The target is a WSC domain-containing protein from Rotaria.

Target sequence: MRALFLLYYLIVQITIIYGFNQYLGCFIDHIDNHDLEIFIGNYKHLTSKQCIFACQKQNYQYAAIQHGSECRCGQQYGKYGQVSDDQCHYSCITSEKCGGDNRSSVYSVINSIGLSKSGIF

Starting nanobody, numbered sequentially along the chain: DVQLQESGGGLVQAGGSLRLSCAASGSLSDFSNTGWWRQAPGKEREFVARIWDDGDTELADSVKGRFTISIDSAENTLALQMNRLKPEDTAVYYCFASSGRLYWGQGTQVTVSS

Folding the sequences together gives this model.
């Protein structure tokens, strides 16, 4: 196999792990039956990395942030559908998308070793 | 398990004021934040106001300058002072309290007549 194809393969794997597996988009949520069920907490100065890390520690695959402050975890996401990112108008401190009212910014979680989920790490 | 009970809802004319209260079965100082959401008929529940345990507050843009959130430590109650009420403020208002868990009240109806 030529070195160019090996490099392309490695770039695609790295992009899946870091880029596309991190931010998944803006999703509808319902307060009576949340898309991601596990409530972690509300934090005044939340970052997406803190919410992702909290969900990683508990072995969840996804993290959801609402209202710039609410962190939730789950093994599934998107039960109510995806919407445009402009509906996730709150930013966390580091300026990333951090949800809206009844809208979650959903992030993928790479579990602590990565190998247990994808077999790549 | 913490129970939250709202009071102070009712009928008021546009331009009027109401004060909502929320009593908790436990101390409000045990929560990192407390606040209010509301739900108008046919609409999704929406954020109104929050107070953090350091005293900082957040208000929805639609109520800034009209509503004030506070905690009365002596009475152990969360309050929402609502001034210059508009018909679009008509909703059921729900108290919430959050720490490691999220607790909701039963709701109190606010109706603003034109």
């Amino acid at each position: 196999m030529r070195a160019l194809f090996l490099l392309y393969y490695l770039i695609v794997q790295i992009t899946i792990i870091y880029g596309f597996n991190q931010y998944l988009g803006c999703f509808i949520d319902h307060i009576d039956n949340h898309d991601l069920e596990i409530f972690i907490g509300n934090y005044k100065h939340l970052t997406s990395k803190q919410c992702i890390f909290a969900c990683q520690k508990q072995n969840y695959q996804y993290a959801a942030i609402q209202h710039g402050s609410e962190c939730r975890c789950g093994q599934q996401y998107g039960k109510y559908g995806q919407v445009s990112d402009d509906q996730c108008h709150y930013s966390c401190i580091t300026s990333e998308k951090c949800g809206g009212d009844n809208r979650s910014s959903v992030y993928s979680v790479i579990n602590s070793i990565g190998l247990s989920k994808s077999g790549i790490f | 398990d913490v129970q939250l009970q709202e009071s102070g809802g009712g009928l008021v004319q546009a331009g009027g004021s109401l004060r909502l209260s929320c009593a908790a079965s436990g101390s409000l100082s045990d929560f990192s934040n407390t606040g209010w959401w509301r739900q108008a008929p046919g609409k999704e529940r929406e954020f109104v106001a929050r107070i953090w345990d350091d005293g900082d507050t957040e208000l929805a843009d639609s109520v800034k300058g009209r509503f004030t959130i506070s905690i009365d430590s002596a009475e152990n109650t969360l309050a929402l002072q609502m001034n210059r009420l508009k018909p679009e403020d008509t909703a059921v208002y729900y108290c919430f309290a959050s720490s490691g868990r999220l607790y909701w009240g039963q709701g109190t109806q606010v109706t603003v007549s034109s």

Every structure and every verdict on binding here comes from a computed prediction, not a measurement.

## Candidate 1: Gly100His

What happens when Gly100His adds a side chain in the binder's CDR3?

Result: The candidate comes out ahead of the starting design in the prediction. Glycine only grazes target Phe39, while histidine brushes both Phe39 and Ile40. The ring may cover a little more hydrophobic surface, though such light contacts explain little. This design becomes the parent, the one on which new mutations are made.

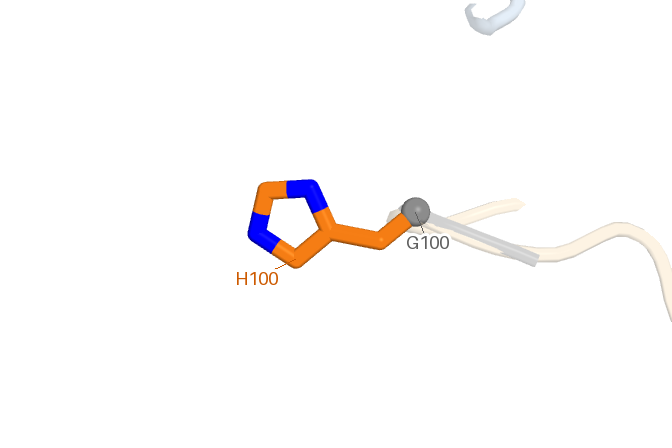
Gly100His, with the old residue in gray and the new in orange; target residues, blue in close-ups, are too distant to be drawn here. Only one of the repeated predictions is pictured each time, with dashes for its possible hydrogen bonds; the discussion ignores those that don't recur across predictions.

## Candidate 2: Ser32Leu

How does the binder fare when Ser32Leu makes a small, polar CDR1 residue larger and hydrophobic?

Result: Predicted affinity is lower, so serine stays. A faint contact with target Asn42 gives way to packing against Tyr43. Elsewhere, binder Arg50 gains a hydrogen bond to the backbone of target His67, and binder Arg45 loses its salt bridge with target Asp32. The new contacts apparently do not repay the cost of accommodating leucine.

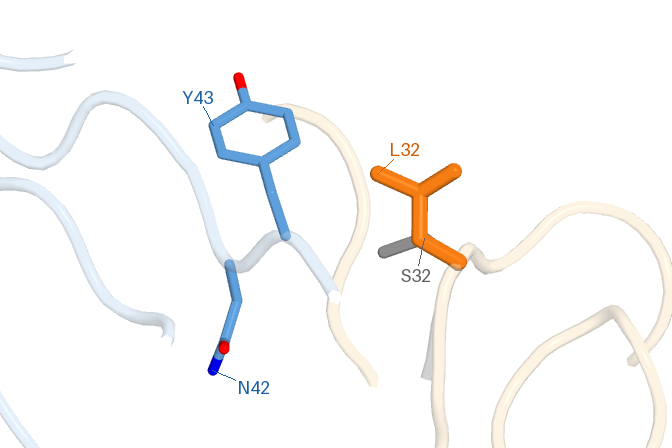
Ser32Leu beside target Asn42 and Tyr43.

## Candidate 3: Thr34Val

Does it matter if Thr34Val exchanges a hydroxyl for a methyl group in CDR1?

Result: Predicted affinity is about the same. Neither side chain has a lasting contact with the target, so the more hydrophobic valine probably has nothing to offer the interface. The parent keeps threonine.

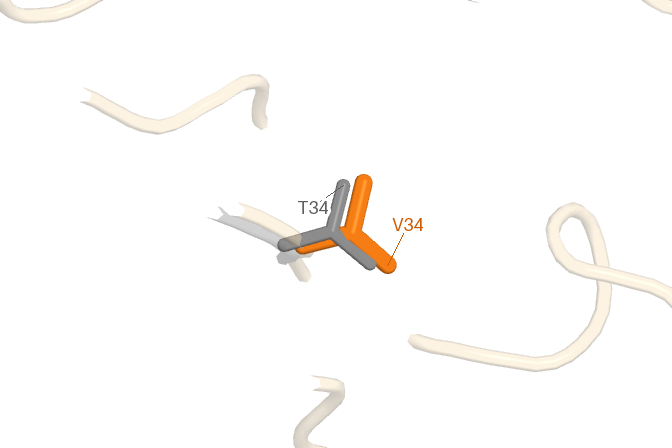
Thr34Val, with no target residue near enough to show.

## Candidate 4: Asn33His

What does Asn33His do by replacing an amide with a polar ring in CDR1?

Result: The candidate draws level with the parent in the prediction and is set aside. Histidine rests against target Asn42, which asparagine only skims, and binder Arg50 gains packing and a backbone hydrogen bond at target His67. However, binder Trp52 loses its packing against Asn42, so the changes may cancel.

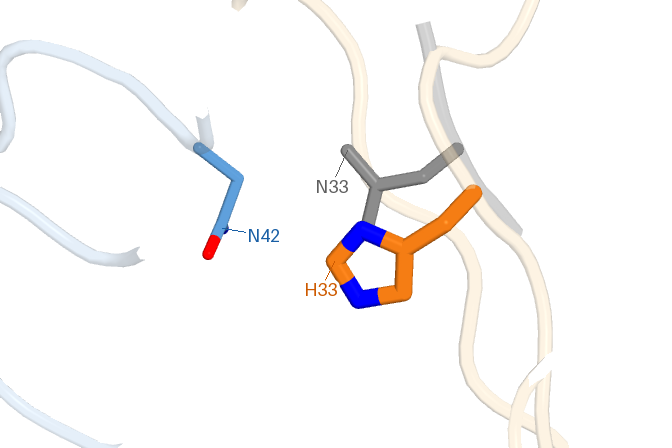
Asn33His next to target Asn42.

## Candidate 5: Arg101Tyr

Arg101Tyr trades a positive charge in CDR3 for an aromatic ring. Which does the prediction prefer?

Result: Tyrosine is expected to reduce affinity, and arginine remains. Both make only glancing contact with target Phe39, so the ring finds no real aromatic partner. The salt bridge from binder Arg45 to target Asp32 also disappears, although that need not be the cause.

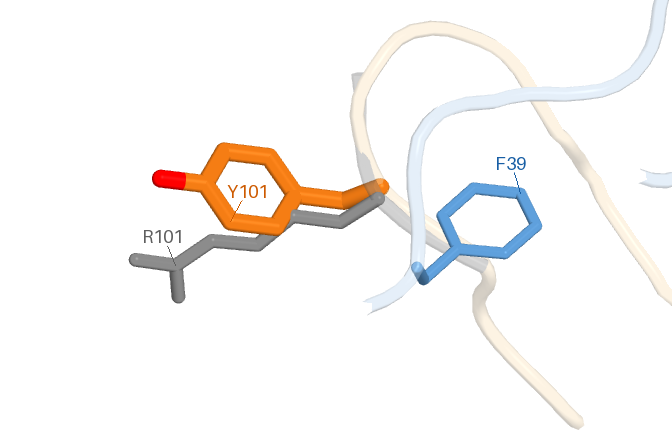
Arg101Tyr with target Phe39.

## Candidate 6: Leu102Val

What follows when Leu102Val shortens a hydrophobic side chain in CDR3?

Result: Predicted affinity hardly moves, and the parent stands. Valine lies against target Phe39 as leucine does, and binder Trp37 gains packing with target Asp101. Binder Arg45 again loses its salt bridge to target Asp32, this time with no net penalty, which cautions against blaming that bridge alone for the earlier setbacks.

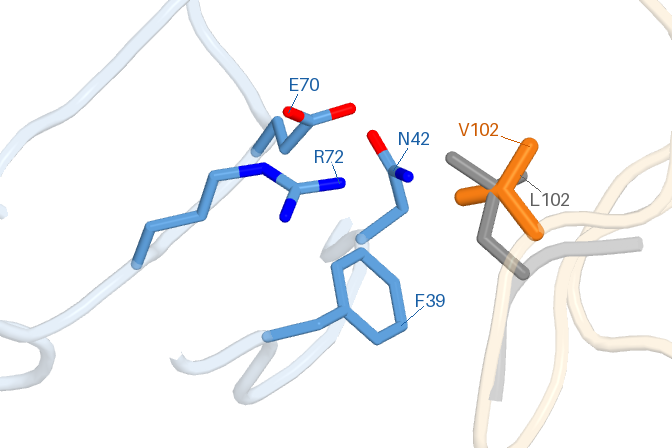
Leu102Val among target Phe39, Asn42, Glu70 and Arg72.

## Candidate 7: Asp54Asn

Asp54Asn removes a negative charge from CDR2 while keeping nearly the same shape. What should we expect?

Result: The mutation is predicted to destabilize the complex and is dropped. Asparagine still sits against target Lys44 but cannot form the salt bridge that aspartate makes with it. Since the packing survives, the charge itself appears to be what counts.

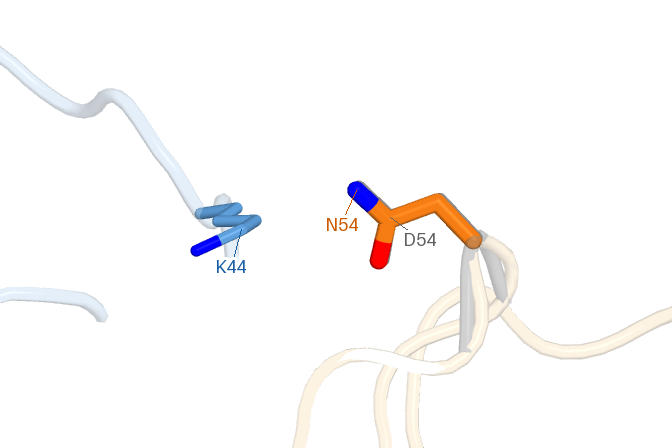
Asp54Asn beside target Lys44.

## Candidate 8: Asp54Lys

And if Asp54Lys puts a positive charge at the same position?

Result: This candidate comes out far behind in the prediction. Both the salt bridge and the packing with target Lys44 vanish, and the new lysine finds no stable partner, plausibly because the two positive charges repel. The predicted order here is negative, then neutral, then positive, and aspartate stays.

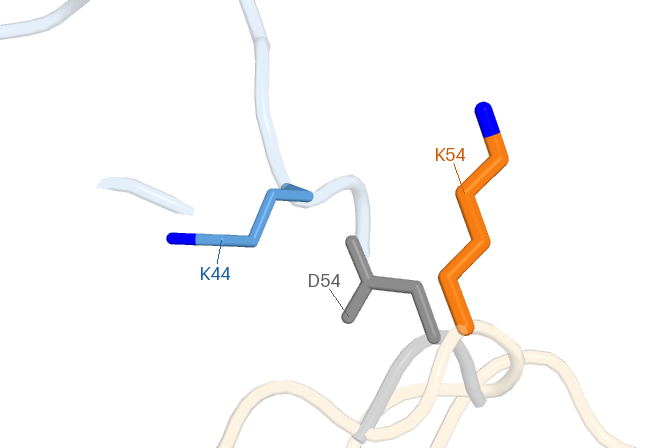
Asp54Lys with target Lys44.

## Candidate 9: Asn33Leu

How does a branched hydrocarbon side chain, introduced by Asn33Leu, fare in CDR1?

Result: It is expected to enhance affinity. Leucine turns a light touch on target Asn42 into real packing, and binder Arg50 gains a hydrogen bond to the backbone of target His67. Histidine makes these gains too, but leucine also leaves binder Trp52 against Asn42, which may be the difference. The parent now carries Asn33Leu and Gly100His.

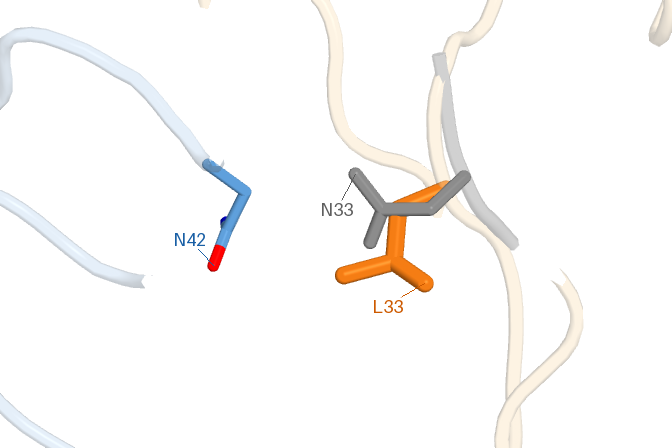
Asn33Leu alongside target Asn42.

## Candidate 10: Trp52Leu

What is the effect of Trp52Leu, which keeps a CDR2 position hydrophobic but makes it smaller?

Result: Predicted affinity is much lower, and tryptophan is retained. In the parent its broad rings span target Asn42, Tyr43, Lys44 and Ser69. With leucine, the binder can no longer be placed reliably on the target, suggesting that the smaller side chain cannot cover this patch.

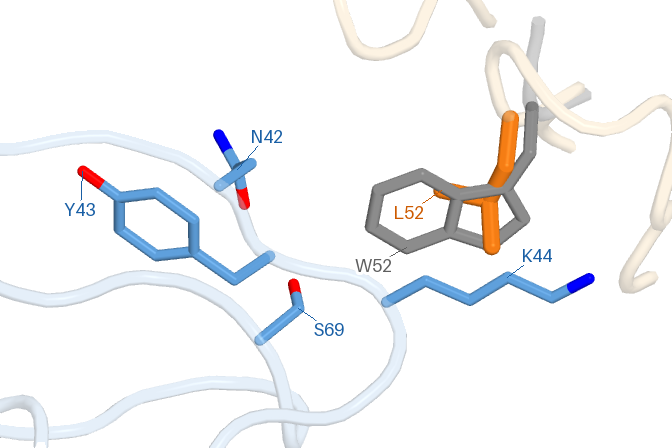
Trp52Leu laid onto the parent's pose, with target Asn42, Tyr43, Lys44 and Ser69.

## Candidate 11: Ser98Phe

Ser98Phe replaces a hydroxyl in CDR3 with a large nonpolar ring. How does that trade work out?

Result: It is predicted to destabilize the complex severely. Serine both nestles against target Asn42 and hydrogen-bonds to it. Phenylalanine spreads across target Phe39, Gly41 and Asn42 but gives up the bond. Wider contact seems a poor substitute for a fitted polar interaction, and the parent keeps serine.

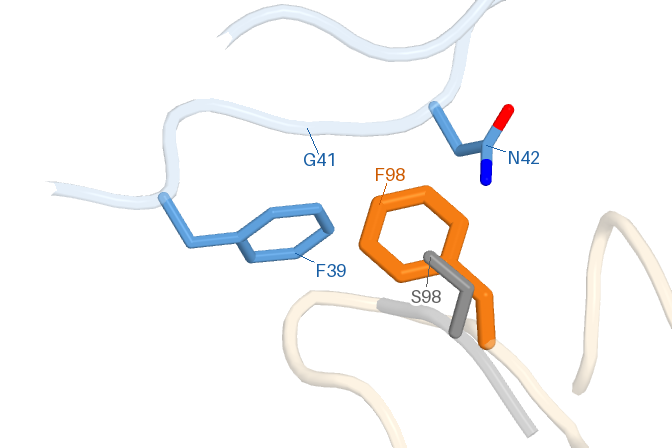
Ser98Phe with target Phe39, Gly41 and Asn42.

## Candidate 12: Ser32Asp

What does a negative charge do in CDR1 when Ser32Asp supplies one?

Result: The prediction shows no clear change, so the mutation is not carried forward. Aspartate, like serine, merely skims target Asn42 and forms no salt bridge. This position seems to accept a small polar residue more readily than the bulkier leucine.

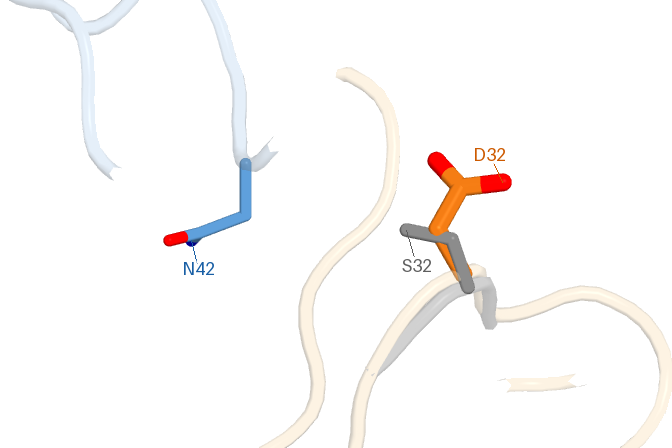
Ser32Asp near target Asn42.

## Candidate 13: Arg50Leu

How does the complex respond when Arg50Leu makes a long, charged CDR2 side chain shorter and nonpolar?

Result: The mutation is expected to reduce affinity sharply, and arginine stays. In the parent it lies against target His67 and hydrogen-bonds to that residue's side chain and backbone, as well as to target Ser69. Leucine's side chain can make none of these bonds, which likely explains why no dependable binding arrangement emerges.

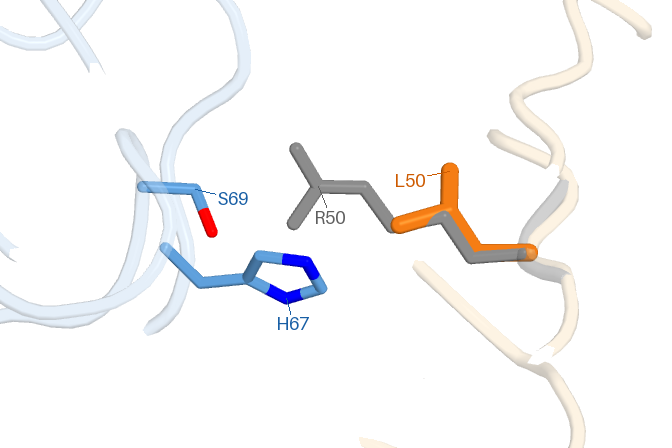
Arg50Leu superimposed on the parent's pose, with target His67 and Ser69.

## Candidate 14: Leu33Phe

What if Leu33Phe enlarges the newly adopted CDR1 leucine to an aromatic residue?

Result: The candidate falls far behind in the prediction and is discarded. Leucine fits against target Asn42, whereas the phenylalanine variant has no trustworthy modelled position on the target. With histidine about equal to asparagine and leucine ahead, a reasonable inference is that this space rewards packing but cannot take so large a ring.

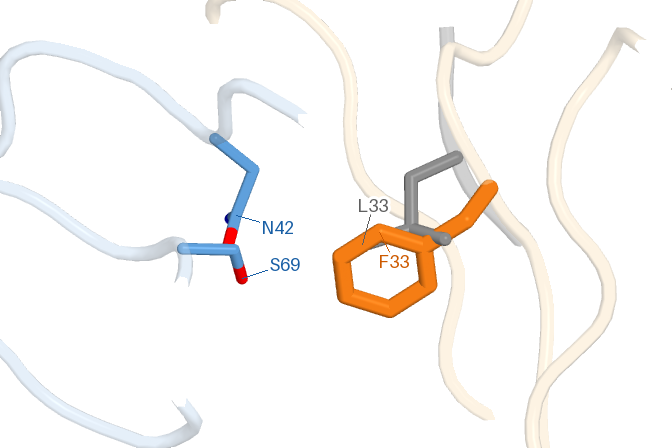
Leu33Phe with target Asn42 and Ser69.

## Candidate 15: Ser99Ile

Ser99Ile brings a branched, hydrophobic side chain into CDR3. Where does that leave the binder?

Result: Predicted affinity is far lower, so serine remains. Serine grazes target Phe39 and Gly41, and isoleucine adds only an equally faint contact with Asn42. These contacts do not explain so large a drop. Branching close to the backbone might strain the loop.

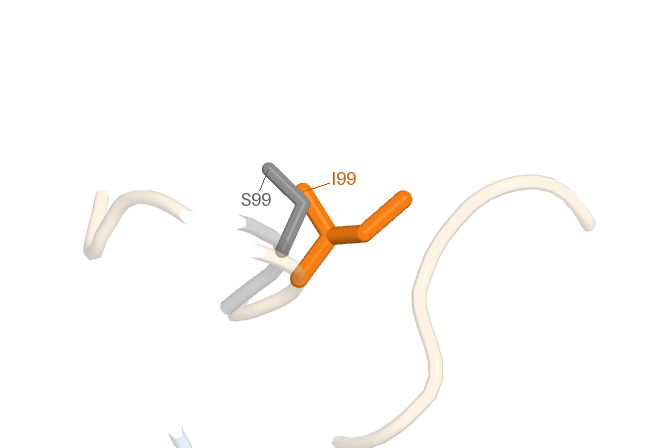
Ser99Ile, with no target residue within drawing distance.

## Candidate 16: Trp52Glu

What comes of Trp52Glu, which puts a flexible acid in place of the CDR2 tryptophan?

Result: A large loss of affinity is predicted, and the parent is unchanged. Glutamate could in principle pair with target Lys44, but it lacks the flat surface that tryptophan lays across Asn42, Tyr43, Lys44 and Ser69. As with leucine, no convincing complex is modelled, which points to a need for the large ring system.

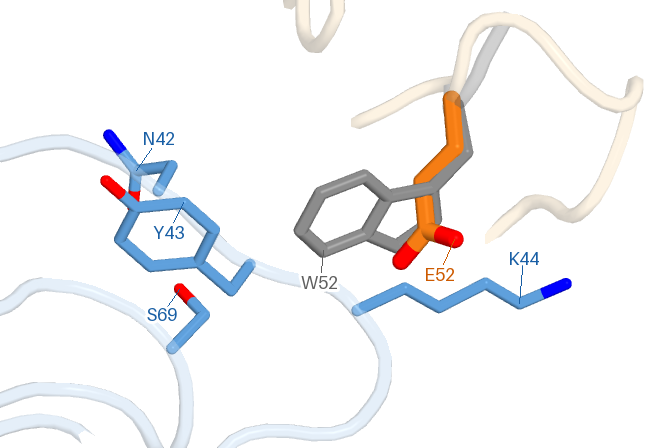
Trp52Glu placed on the parent's pose, with target Asn42, Tyr43, Lys44 and Ser69.

## Candidate 17: Leu102Asp

How does Leu102Asp fare, turning a hydrophobic CDR3 residue into a charged one?

Result: It roughly ties with the parent in the prediction, and leucine is kept. Aspartate preserves the packing with target Phe39 and gains a salt bridge to target Arg72, but it also sits near the negative target Glu70. Attraction and repulsion may offset each other, so a new charge has to be judged against all its neighbours.

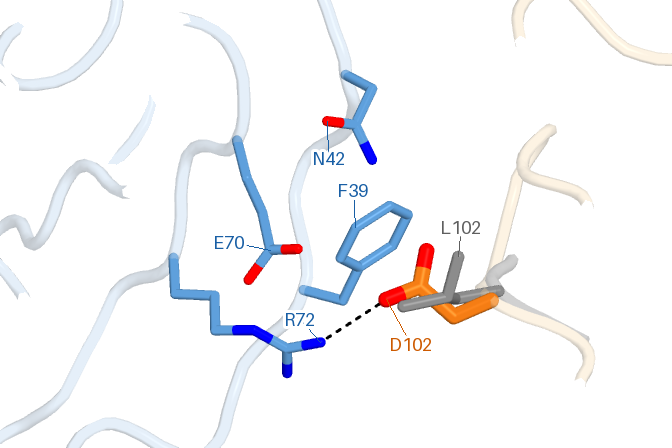
Leu102Asp among target Phe39, Asn42, Glu70 and Arg72.

## Candidate 18: Ser99Gly

What happens when Ser99Gly removes a CDR3 side chain altogether?

Result: Predicted affinity is essentially unchanged, and the parent stands. Glycine keeps the slight contact with target Phe39 and loses the one with Gly41. Taken with the isoleucine result, this suggests that small size matters more here than the hydroxyl.

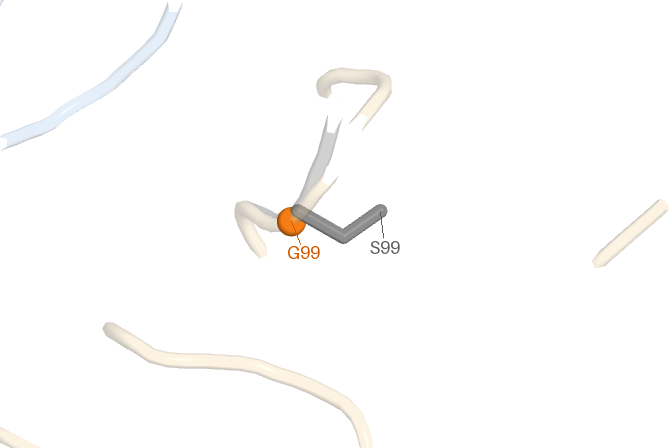
Ser99Gly, with no target residue close enough to appear.

## Candidate 19: Arg101Pro

Arg101Pro removes a charge and restricts the CDR3 backbone. What is the net effect?

Result: The candidate comes out behind in the prediction and is not adopted. Proline brushes target Phe39 just as arginine does, so the contacts offer no explanation. Since tyrosine also falls short, arginine may contribute through its charge or its influence on loop shape.

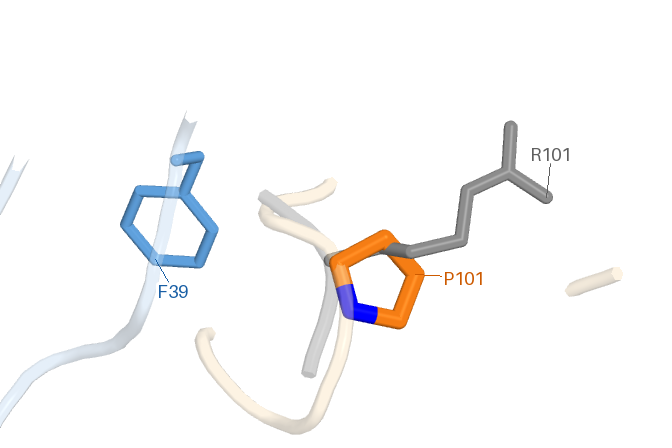
Arg101Pro near target Phe39.

## What does this target want from a binder?

The best design is candidate 9, which combines Gly100His and Asn33Leu. It comes out far ahead of the starting nanobody in the prediction, and its interface is modelled with confidence.

Final sequence: DVQLQESGGGLVQAGGSLRLSCAASGSLSDFSLTGWWRQAPGKEREFVARIWDDGDTELADSVKGRFTISIDSAENTLALQMNRLKPEDTAVYYCFASSHRLYWGQGTQVTVSS

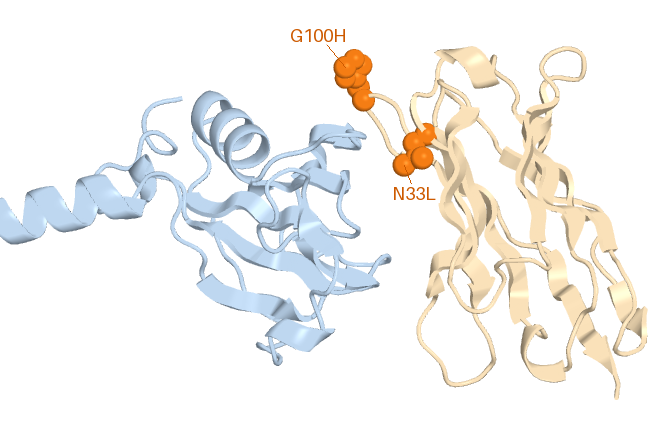
The whole final complex, with the target in pale blue, the binder in pale orange and the side chains from Asn33Leu and Gly100His as orange spheres.

The predictions favor an interface anchored by the binder's CDR2. They call for the broad aromatic surface of Trp52 over target Asn42, Tyr43, Lys44 and Ser69, the hydrogen bond donors of Arg50 at target His67 and Ser69, and the negative charge of Asp54 opposite target Lys44. Around target Asn42, they favor a medium-sized hydrophobic residue at binder position 33 and a small hydrogen-bonding one at 98.

In the rest of CDR3, the predictions prefer a small residue at 99, histidine over glycine at 100, and arginine over tyrosine or proline at 101. Binder position 102 is more forgiving, with leucine, valine and aspartate all meeting target Phe39.

Other modelled contacts remain untested by mutation. Binder Asp56 forms another salt bridge with target Lys44. In the binder's framework, Trp37, Arg45 and Trp104 gather around target Ile31, Phe47 meets target His67, and Glu44 pairs with target Arg103.

The predictions argue against replacing binder Trp52 or Arg50, neutralizing or reversing the charge at 54, and adding hydrophobic bulk at 32, 98 or 99. At 33, they favor added packing with leucine but reject the larger phenylalanine.